Nanobody substitutions against a Spirochaetales pyridoxamine 5'-phosphate oxidase family protein

Target sequence: MLPKIVLEAWEERQLPFVLTTVASDGVPNSIYVISSGLYEGTDIMIADNYFEKTKANIEGGGKASVLFITTDGRPFQVKGTLTYHDSGPVYTFMRKVTPERFPRRAAVLLHPTEVYSGSERLL

Starting nanobody, numbered sequentially along the chain: EVQLVESGGGLVQPGGSLRLSCVGSGRTLDNYRVGWYRQAPGQEPEFLARIGELGFTKYADSVKGRFTISRDLAKSTVYLQMDYLKPEDTAVYYCNAYLQSTGDNAWGQGTQVTVSS

Predicted starting complex, target first:
């Protein structure tokens, strides 16, 4: 469960933010992300509109980091593991909150295991 | 895209109350930040209150303690309860929905609130 300070910060996230994934050989890939939400108040959801290398990294191991800054300048990093959903309730949530003009191919969930604000660990 | 319709405005005496509604259609208001603003003639729009995608609320100092924002996502509706109304609250009240996942905005047409003896 994410701390209240992190949930409040998520509401104020500046777009775009960064998703970093890791290939099976350890090589990171970072992309800018806009289409996002918070699934059941616990997991960061990101819509897969145009993923390529990021999708391969999810399938290969699923470790990831989300890096965002709030509109008032506070930095946050959420680390965790990813799951990929092209059907079911997470996918339905993604389709509901992501505009139809985007492909909305699938939903990615980041399951938080660690959260930081700068050097301070919050989870 | 979401379309917004405000209602609940009208004429009220000083010290009275009104409840404004902002109904979304076309899309659910899940994941939207919804805010209330007002504009009197010749003035810039004034932020009043907002409720974020997770339900956290924020208020302008000018209305804190008198206005309450709330929502019912099942009805796709956001409310502004306005108590202890004063003549200076007279304005057209607008709701705004901001979709944080894309940065998209939608505005309603506005509803007139007049506070007068």
């Amino acid at each position: 469960m994410l701390p209240k300070i992190v949930l409040e910060a998520w509401e104020e996230r500046q777009l775009p933010f960064v998703l970093t994934t890791v290939a099976s050989d350890g090589v990171p890939n970072s992309i800018y992300v806009i289409s996002s939400g918070l699934y059941e108040g616990t997991d960061i959801m990101i819509a897969d509109n145009y993923f390529e290398k990021t999708k391969a990294n999810i399938e290969g191991g699923g470790k990831a980091s989300v890096l965002f800054i709030t509109t008032d300048g506070r930095p946050f990093q959420v680390k965790g593991t990813l799951t990929y959903h092209d059907s079911g309730p997470v996918y339905t949530f993604m389709r509901k909150v992501t505009p139809e003009r985007f492909p909305r191919r699938a939903a990615v969930l980041l399951h938080p295991t660690e959260v930081y604000s700068g050097s301070e660990r919050l989870l | 895209e979401v379309q917004l319709v405000e209602s609940g405005g009208g004429l009220v005496q000083p010290g009275g109350s009104l409840r404004l509604s902002c109904v979304g259609s076309g899309r659910t208001l899940d994941n939207y930040r919804v805010g209330w603003y007002r504009q009197a003639p010749g003035q810039e729009p004034e932020f009043l209150a907002r409720i974020g995608e997770l339900g956290f609320t924020k208020y302008a100092d000018s209305v804190k303690g008198r206005f309450t924002i709330s929502r019912d996502l099942a009805k796709s509706t956001v409310y502004l309860q306005m108590d202890y109304l004063k003549p200076e609250d007279t304005a057209v009240y607008y709701c705004n929905a901001y979709l944080q996942s894309t940065g998209d905005n939608a505005w309603g047409q506005g509803t007139q609130v007049t506070v007068s003896s």

All structures and binding effects described here come from computation, and none has been measured in a laboratory.

1. Problem: What happens when the binder's CDR3 loop takes L to S at position 99 and S to A at position 101? Solution: The variant ranks far lower than the starting design. Originally, L99 grazes the target's V97 and S101 rests against the target's S35. The substitutions remove a hydrophobic side chain and a hydroxyl, but the variant cannot be placed reliably, so either could be responsible.

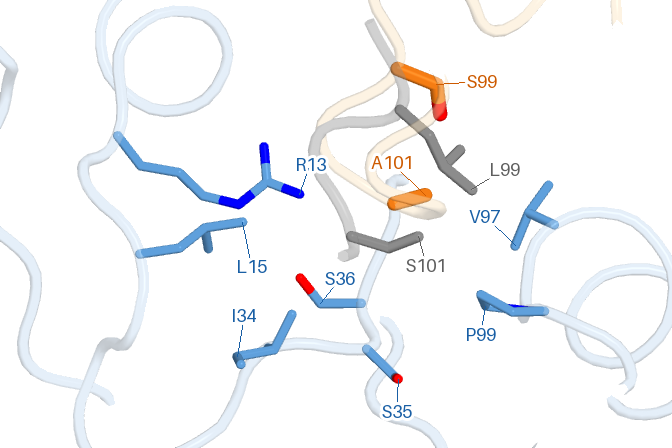
L to S at position 99 and S to A at position 101 near target S35 and V97, with old side chains gray, new ones orange and target residues blue. Dashes in these pictures mark polar contacts in a single prediction; the text counts only contacts that most of the models share.

2. Problem: How does the starting design take G to K at position 52 and L to I at position 54 in CDR2, plus L to R at position 99? Solution: Predicted affinity is much lower. Binder L54 normally lies against target L7, E11 and L38, while G52 sits just beside E11. A long lysine may not fit where glycine does, though the variant's placement is too uncertain to tell.

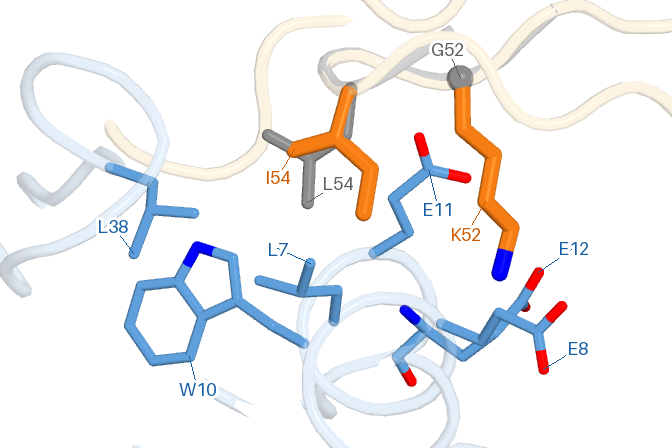
G to K at position 52 and L to I at position 54, overlaid on the earlier pose near target L7, E11 and L38.

3. Problem: What about CDR1, with R to K at position 27, T to L at position 28 and N to S at position 31? Solution: This variant comes out behind in the prediction. Positions 27 and 28 lose their faint target contacts, and the shorter S31 only brushes target V97, where N31 packs. Binder D30 also stops packing against target K96, and binder R33 loses its hydrogen bond to the target's E11 backbone, suggesting a looser loop.

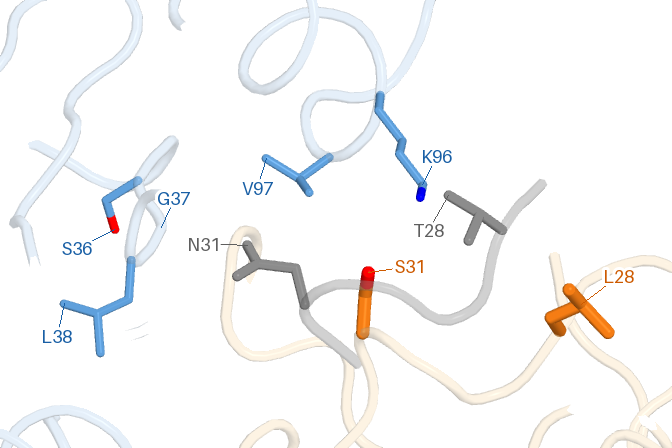
T to L at position 28 and N to S at position 31 beside target K96 and V97.

4. Problem: Suppose the binder gets E to F at position 53, S to A at position 101 and T to D at position 102? Solution: It ranks far worse, with no dependable binding geometry. Phenylalanine cannot reproduce E53's salt bridge to target R13, and aspartate puts a charge where T102 meets the target's nonpolar P99. Both are plausible costs, as is disturbing S101's contact with target S35.

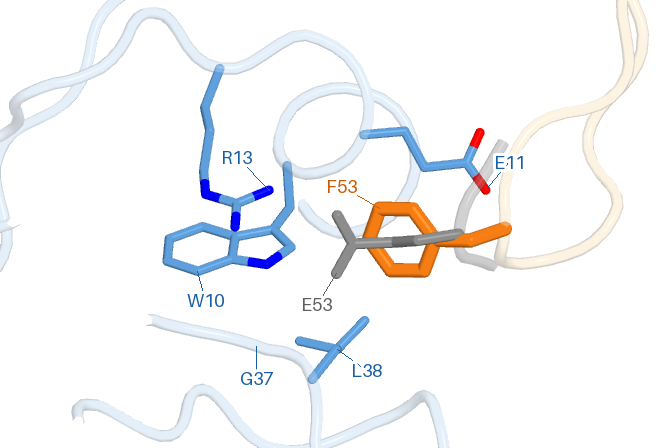
E to F at position 53 near target E11 and R13.

5. Problem: Where do F to D at position 56 and L to I at position 99 leave the design? Solution: They leave it far behind in the prediction, so the starting design remains the current lead. Binder F56 covers a target helix at K4, L7, E8 and E11. Aspartate would offer less surface and a negative charge near glutamates, although the model yields no trustworthy complex to check.

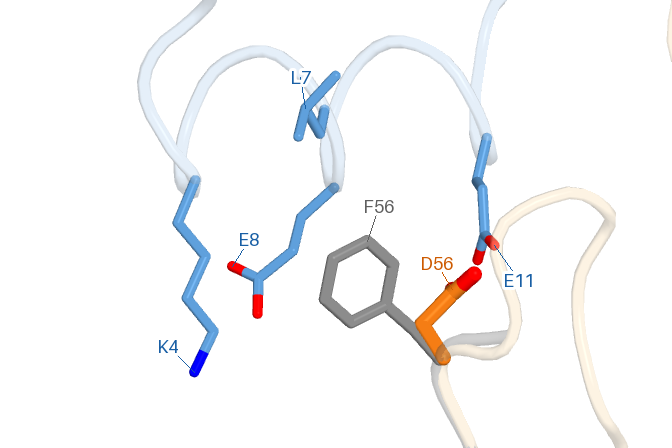
F to D at position 56, overlaid on the earlier pose beside target K4, L7, E8 and E11.

6. Problem: What follows from N to L at position 31 and T to V at position 102? Solution: Predicted affinity is higher, and both substitutions enter the current lead. Binder L31 packs against target K96 as well as V97. Valine swaps threonine's hydroxyl for a methyl and extends its contact from target P99 to I34, S35 and F102, a largely nonpolar patch that should suit it. Binder Q100 and S101 gain backbone hydrogen bonds to target R13 and S36, respectively. Together these gains appear to outweigh the losses, which include binder E53's salt bridge to R13.

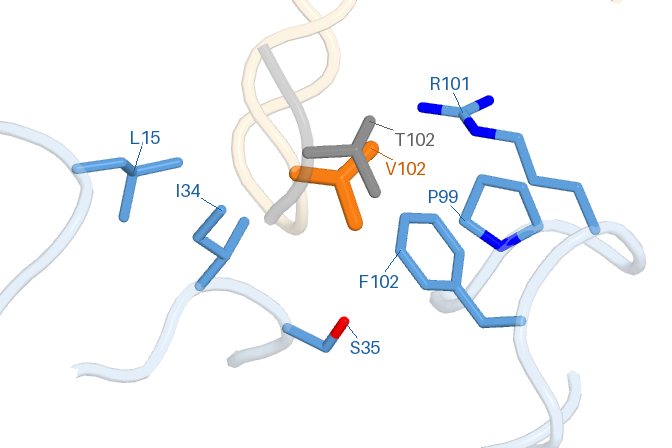
T to V at position 102 among target I34, S35, P99 and F102.

7. Problem: How does CDR2 respond to G to H at position 55 and F to H at position 56? Solution: The variant ranks lower than the current lead. Binder G55's backbone hydrogen bond to target E11 disappears. H56 hydrogen-bonds to E11 and still meets target E8, but gives up the packing on K4 and L7. A smaller, more polar ring seems a poorer cover for this helix.

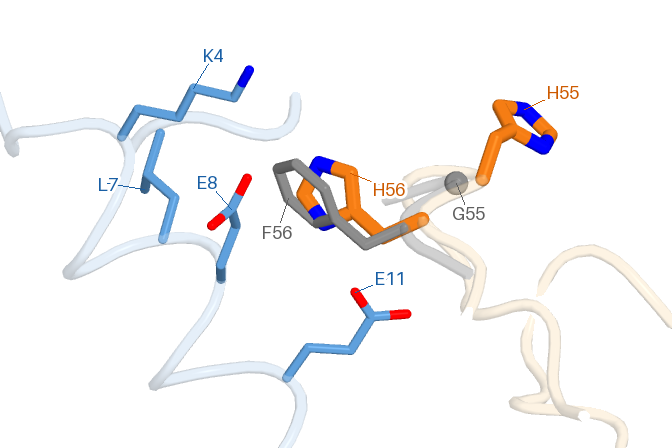
G to H at position 55 and F to H at position 56 beside target K4, L7, E8 and E11.

8. Problem: What is the effect of R to N at position 33 in CDR1 and L to E at position 54? Solution: Predicted affinity is far lower. Binder N33 keeps the hydrogen bond to the target's E11 backbone but cannot form arginine's salt bridge with E12. Binder E54 still touches target E11 and L38, yet loses L7. Removing a positive charge and adding a negative one probably suits this acidic stretch poorly.

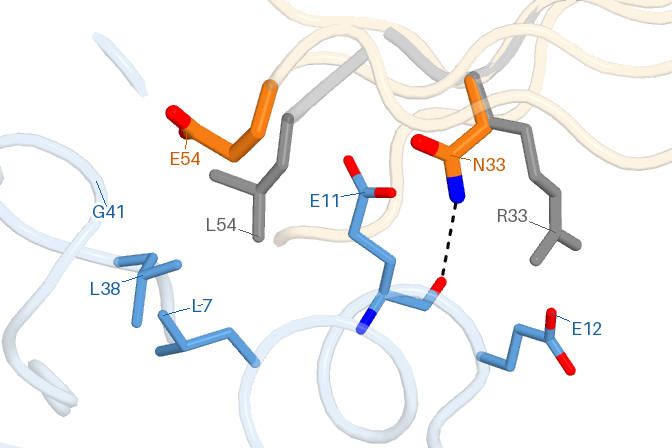
R to N at position 33 and L to E at position 54 near target L7, E11, E12 and L38.

9. Problem: How does the current lead fare with E to R at position 53, L to I at position 99 and V to M at position 102? Solution: The variant comes out far behind in the prediction. The binder shifts, and its R53 gains a hydrogen bond to the target's L38 backbone. However, I99 loses leucine's contact with target P99, and M102 lies against target V97, T98 and P99, leaving I34, S35 and F102. CDR1 contacts with target K96 go too. Methionine may be too long for valine's niche, though any of the substitutions could drive the shift.

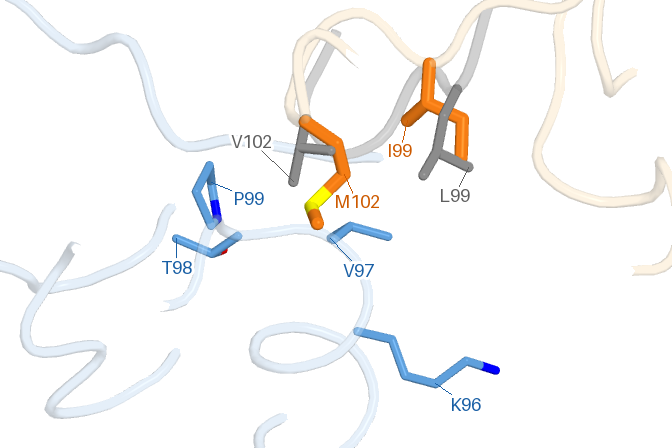
L to I at position 99 and V to M at position 102 near target V97, T98 and P99, with the old binder overlaid on the new pose.

10. Problem: What comes of pairing F to A at position 56 with L to I at position 99? Solution: The pair ranks much worse, and the model finds no convincing arrangement. Alanine lacks the ring that spans target K4, L7, E8 and E11. Isoleucine branches closer to the backbone than leucine, which might also spoil the fit against target P99.

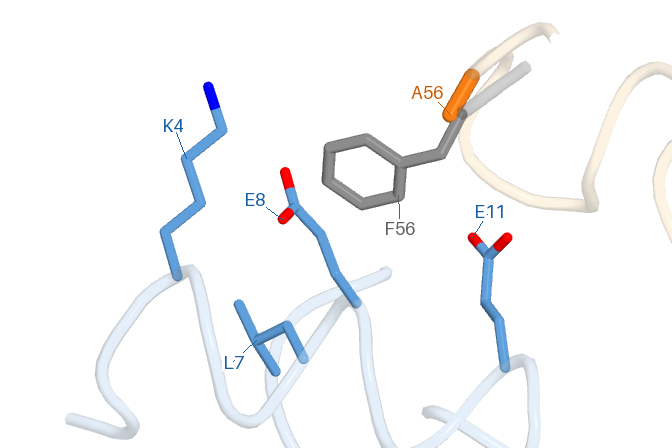
F to A at position 56 beside target K4, L7, E8 and E11.

11. Problem: What do D to N at position 30 and Q to R at position 100 do? Solution: Predicted affinity is substantially lower. Neutral N30 loses the salt bridge to target K96. Binder R100 keeps glutamine's hydrogen bonds and adds contact with target R13, but brings positive charges together. Binder E53 also ends up near the like-charged target E11, and binder R33 loses its hydrogen bond there. Repulsion may outweigh the added contact.

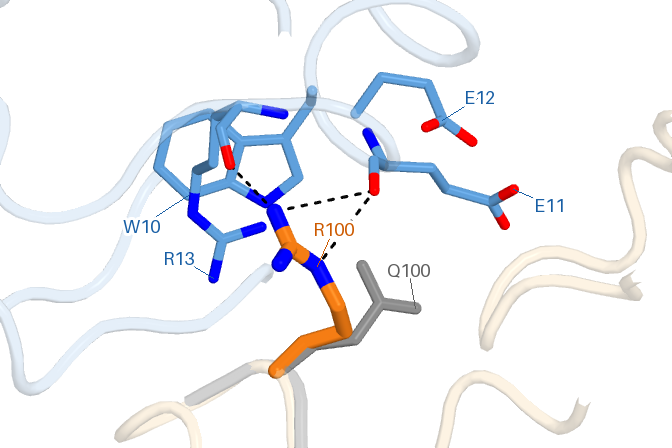
Q to R at position 100 beside target E11, E12 and R13.

12. Problem: How do G to V at position 52 and F to Y at position 56 compare with the current lead? Solution: The variant ranks far lower and has no reliable placement. Tyrosine only adds a hydroxyl to the ring lying on the target's K4 to E11 helix, while valine adds bulk beside target E11. Crowding at position 52 is plausible, but tyrosine cannot be cleared.

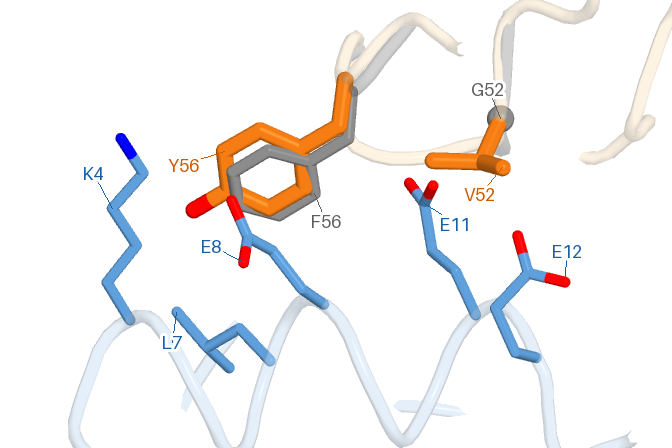
G to V at position 52 and F to Y at position 56, overlaid on the earlier pose near target L7, E8 and E11.

13. Problem: What results from L to Y at position 31 and N to P at position 105 in CDR3? Solution: The variant comes out ahead in the prediction and becomes the current lead. Binder Y31 keeps target K96 and V97 and also reaches F93, a natural partner for an aromatic ring. Position 105 makes no lasting contact either way, though proline could stiffen the loop. The gain comes despite binder D30 losing its salt bridge to K96 and binder K58 approaching the positive target R74.

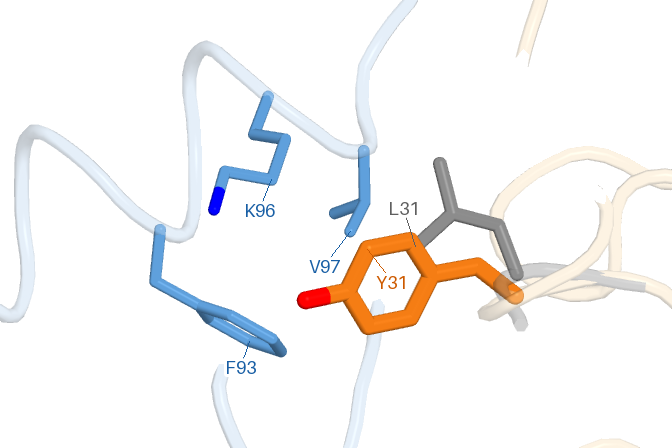
L to Y at position 31 beside target F93, K96 and V97.

14. Problem: How does the binder handle L to F at position 54, F to R at position 56 and D to R at position 104? Solution: It ranks far worse, with its position on the target unresolved. The CDR2 substitutions reshape the side chains that meet target L7 and E11. In CDR3, reversing D104's charge would turn its salt bridge with target R101 into a repulsion. Their separate costs are unknown.

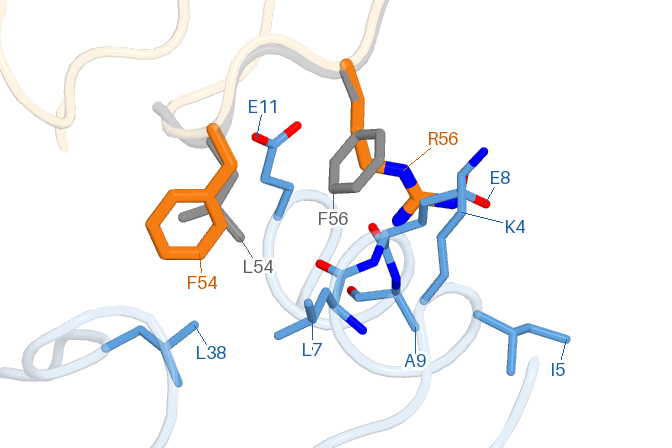
L to F at position 54 and F to R at position 56, overlaid on the earlier pose near target L7, E8, E11 and L38.

15. Problem: What happens with R to S at position 27 and L to F at position 29 in CDR1, plus Y to I at position 98 in CDR3? Solution: Predicted affinity is higher, and all three join the current lead. The contacts do little to explain it: position 27 only skims target K96 before and after, and positions 29 and 98 never settle against the target. Binder L54 gains contact with target G41, while binder G55 loses its hydrogen bond to target E11. An indirect effect on loop shape is possible.

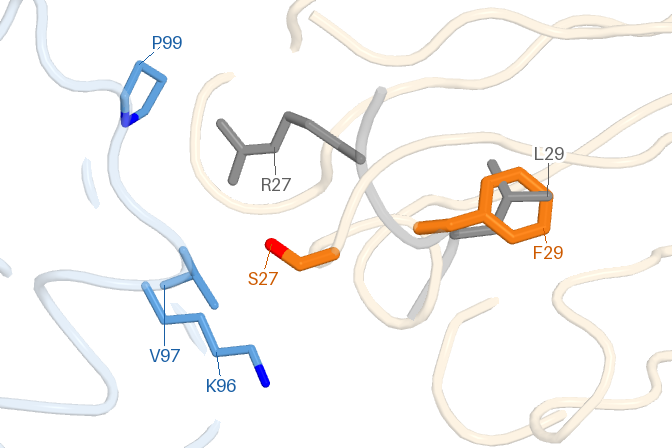
R to S at position 27 and L to F at position 29, with target K96, V97 and P99.

16. Problem: Where does the design stand after Y to I at position 31 and G to D at position 52? Solution: It falls far behind in the prediction, and no credible complex emerges. Isoleucine removes the ring that reaches target F93, and aspartate puts a negative charge near target E11. Since the similarly sized leucine is tolerated at position 31, losing the glycine is the likelier problem.

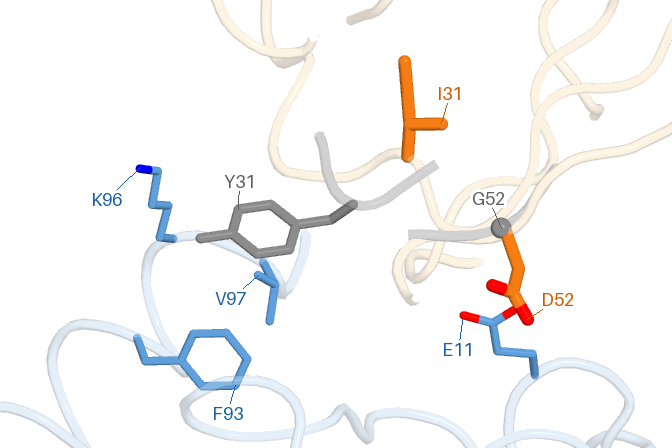
Y to I at position 31 and G to D at position 52, overlaid on the earlier pose near target E11, F93, K96 and V97.

17. Problem: What about G to I at position 52, G to R at position 55 and F to M at position 56? Solution: Predicted affinity is much lower, and the binding geometry is again uncertain. Large side chains replace both glycines beside target E11, and a flexible chain replaces the flat ring on the helix. CDR2 may lack the room or backbone freedom to accommodate them.

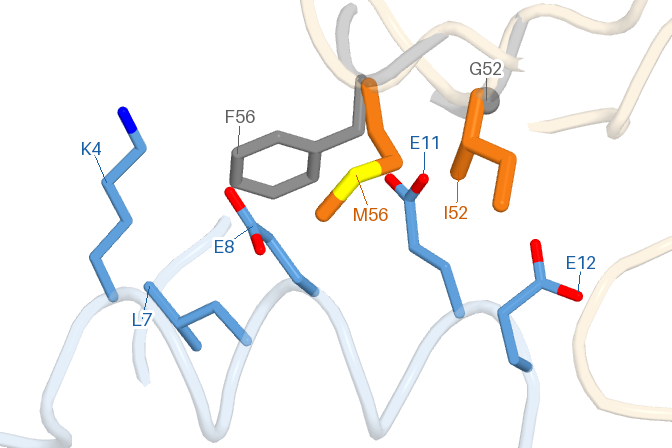
G to I at position 52 and F to M at position 56, overlaid on the earlier pose near target L7, E8 and E11.

The best design overall is variant 15, which ranks far better than the start and has a confidently predicted interface. It carries R to S at position 27, L to F at position 29, N to Y at position 31, Y to I at position 98, T to V at position 102 and N to P at position 105.

Final sequence: EVQLVESGGGLVQPGGSLRLSCVGSGSTFDYYRVGWYRQAPGQEPEFLARIGELGFTKYADSVKGRFTISRDLAKSTVYLQMDYLKPEDTAVYYCNAILQSVGDPAWGQGTQVTVSS

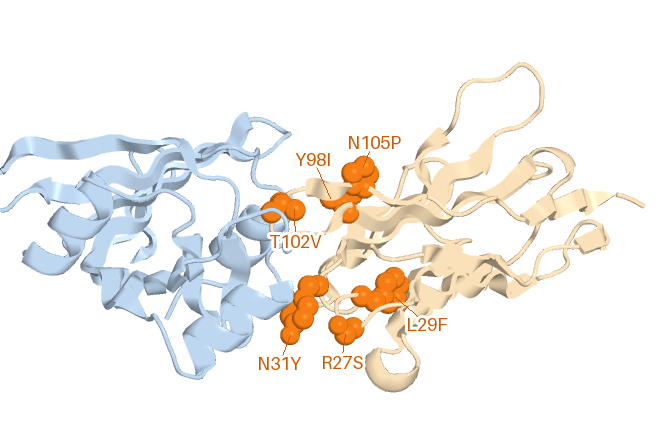
The final complex, with the target pale blue, the binder pale orange and side chains that differ from the start as orange spheres.

What does this target want from a binder? The predictions favor nonpolar coverage: an aromatic Y31 against target F93, K96 and V97, a compact V102 against target I34, S35, P99 and F102, and L99 against P99. In CDR2, they favor keeping F56 on the target's K4 to E11 helix, L54 by target L38, and glycines at positions 52 and 55.

Polar contacts complete the modelled interface. Binder R33 and R50 supply positive charge for target E12, and binder D104 supplies negative charge for target R101. The backbones of binder E53 and L54 hydrogen-bond to target E11, while neutral Q100 and S101 bond to target R13 and S36.

The predictions argue against bulk at position 52, replacing F56 or L99, acidic substitutions near target E11, and a positive charge at position 100 beside target R13. Every variant changes several residues at once, so these preferences are inferred from combinations.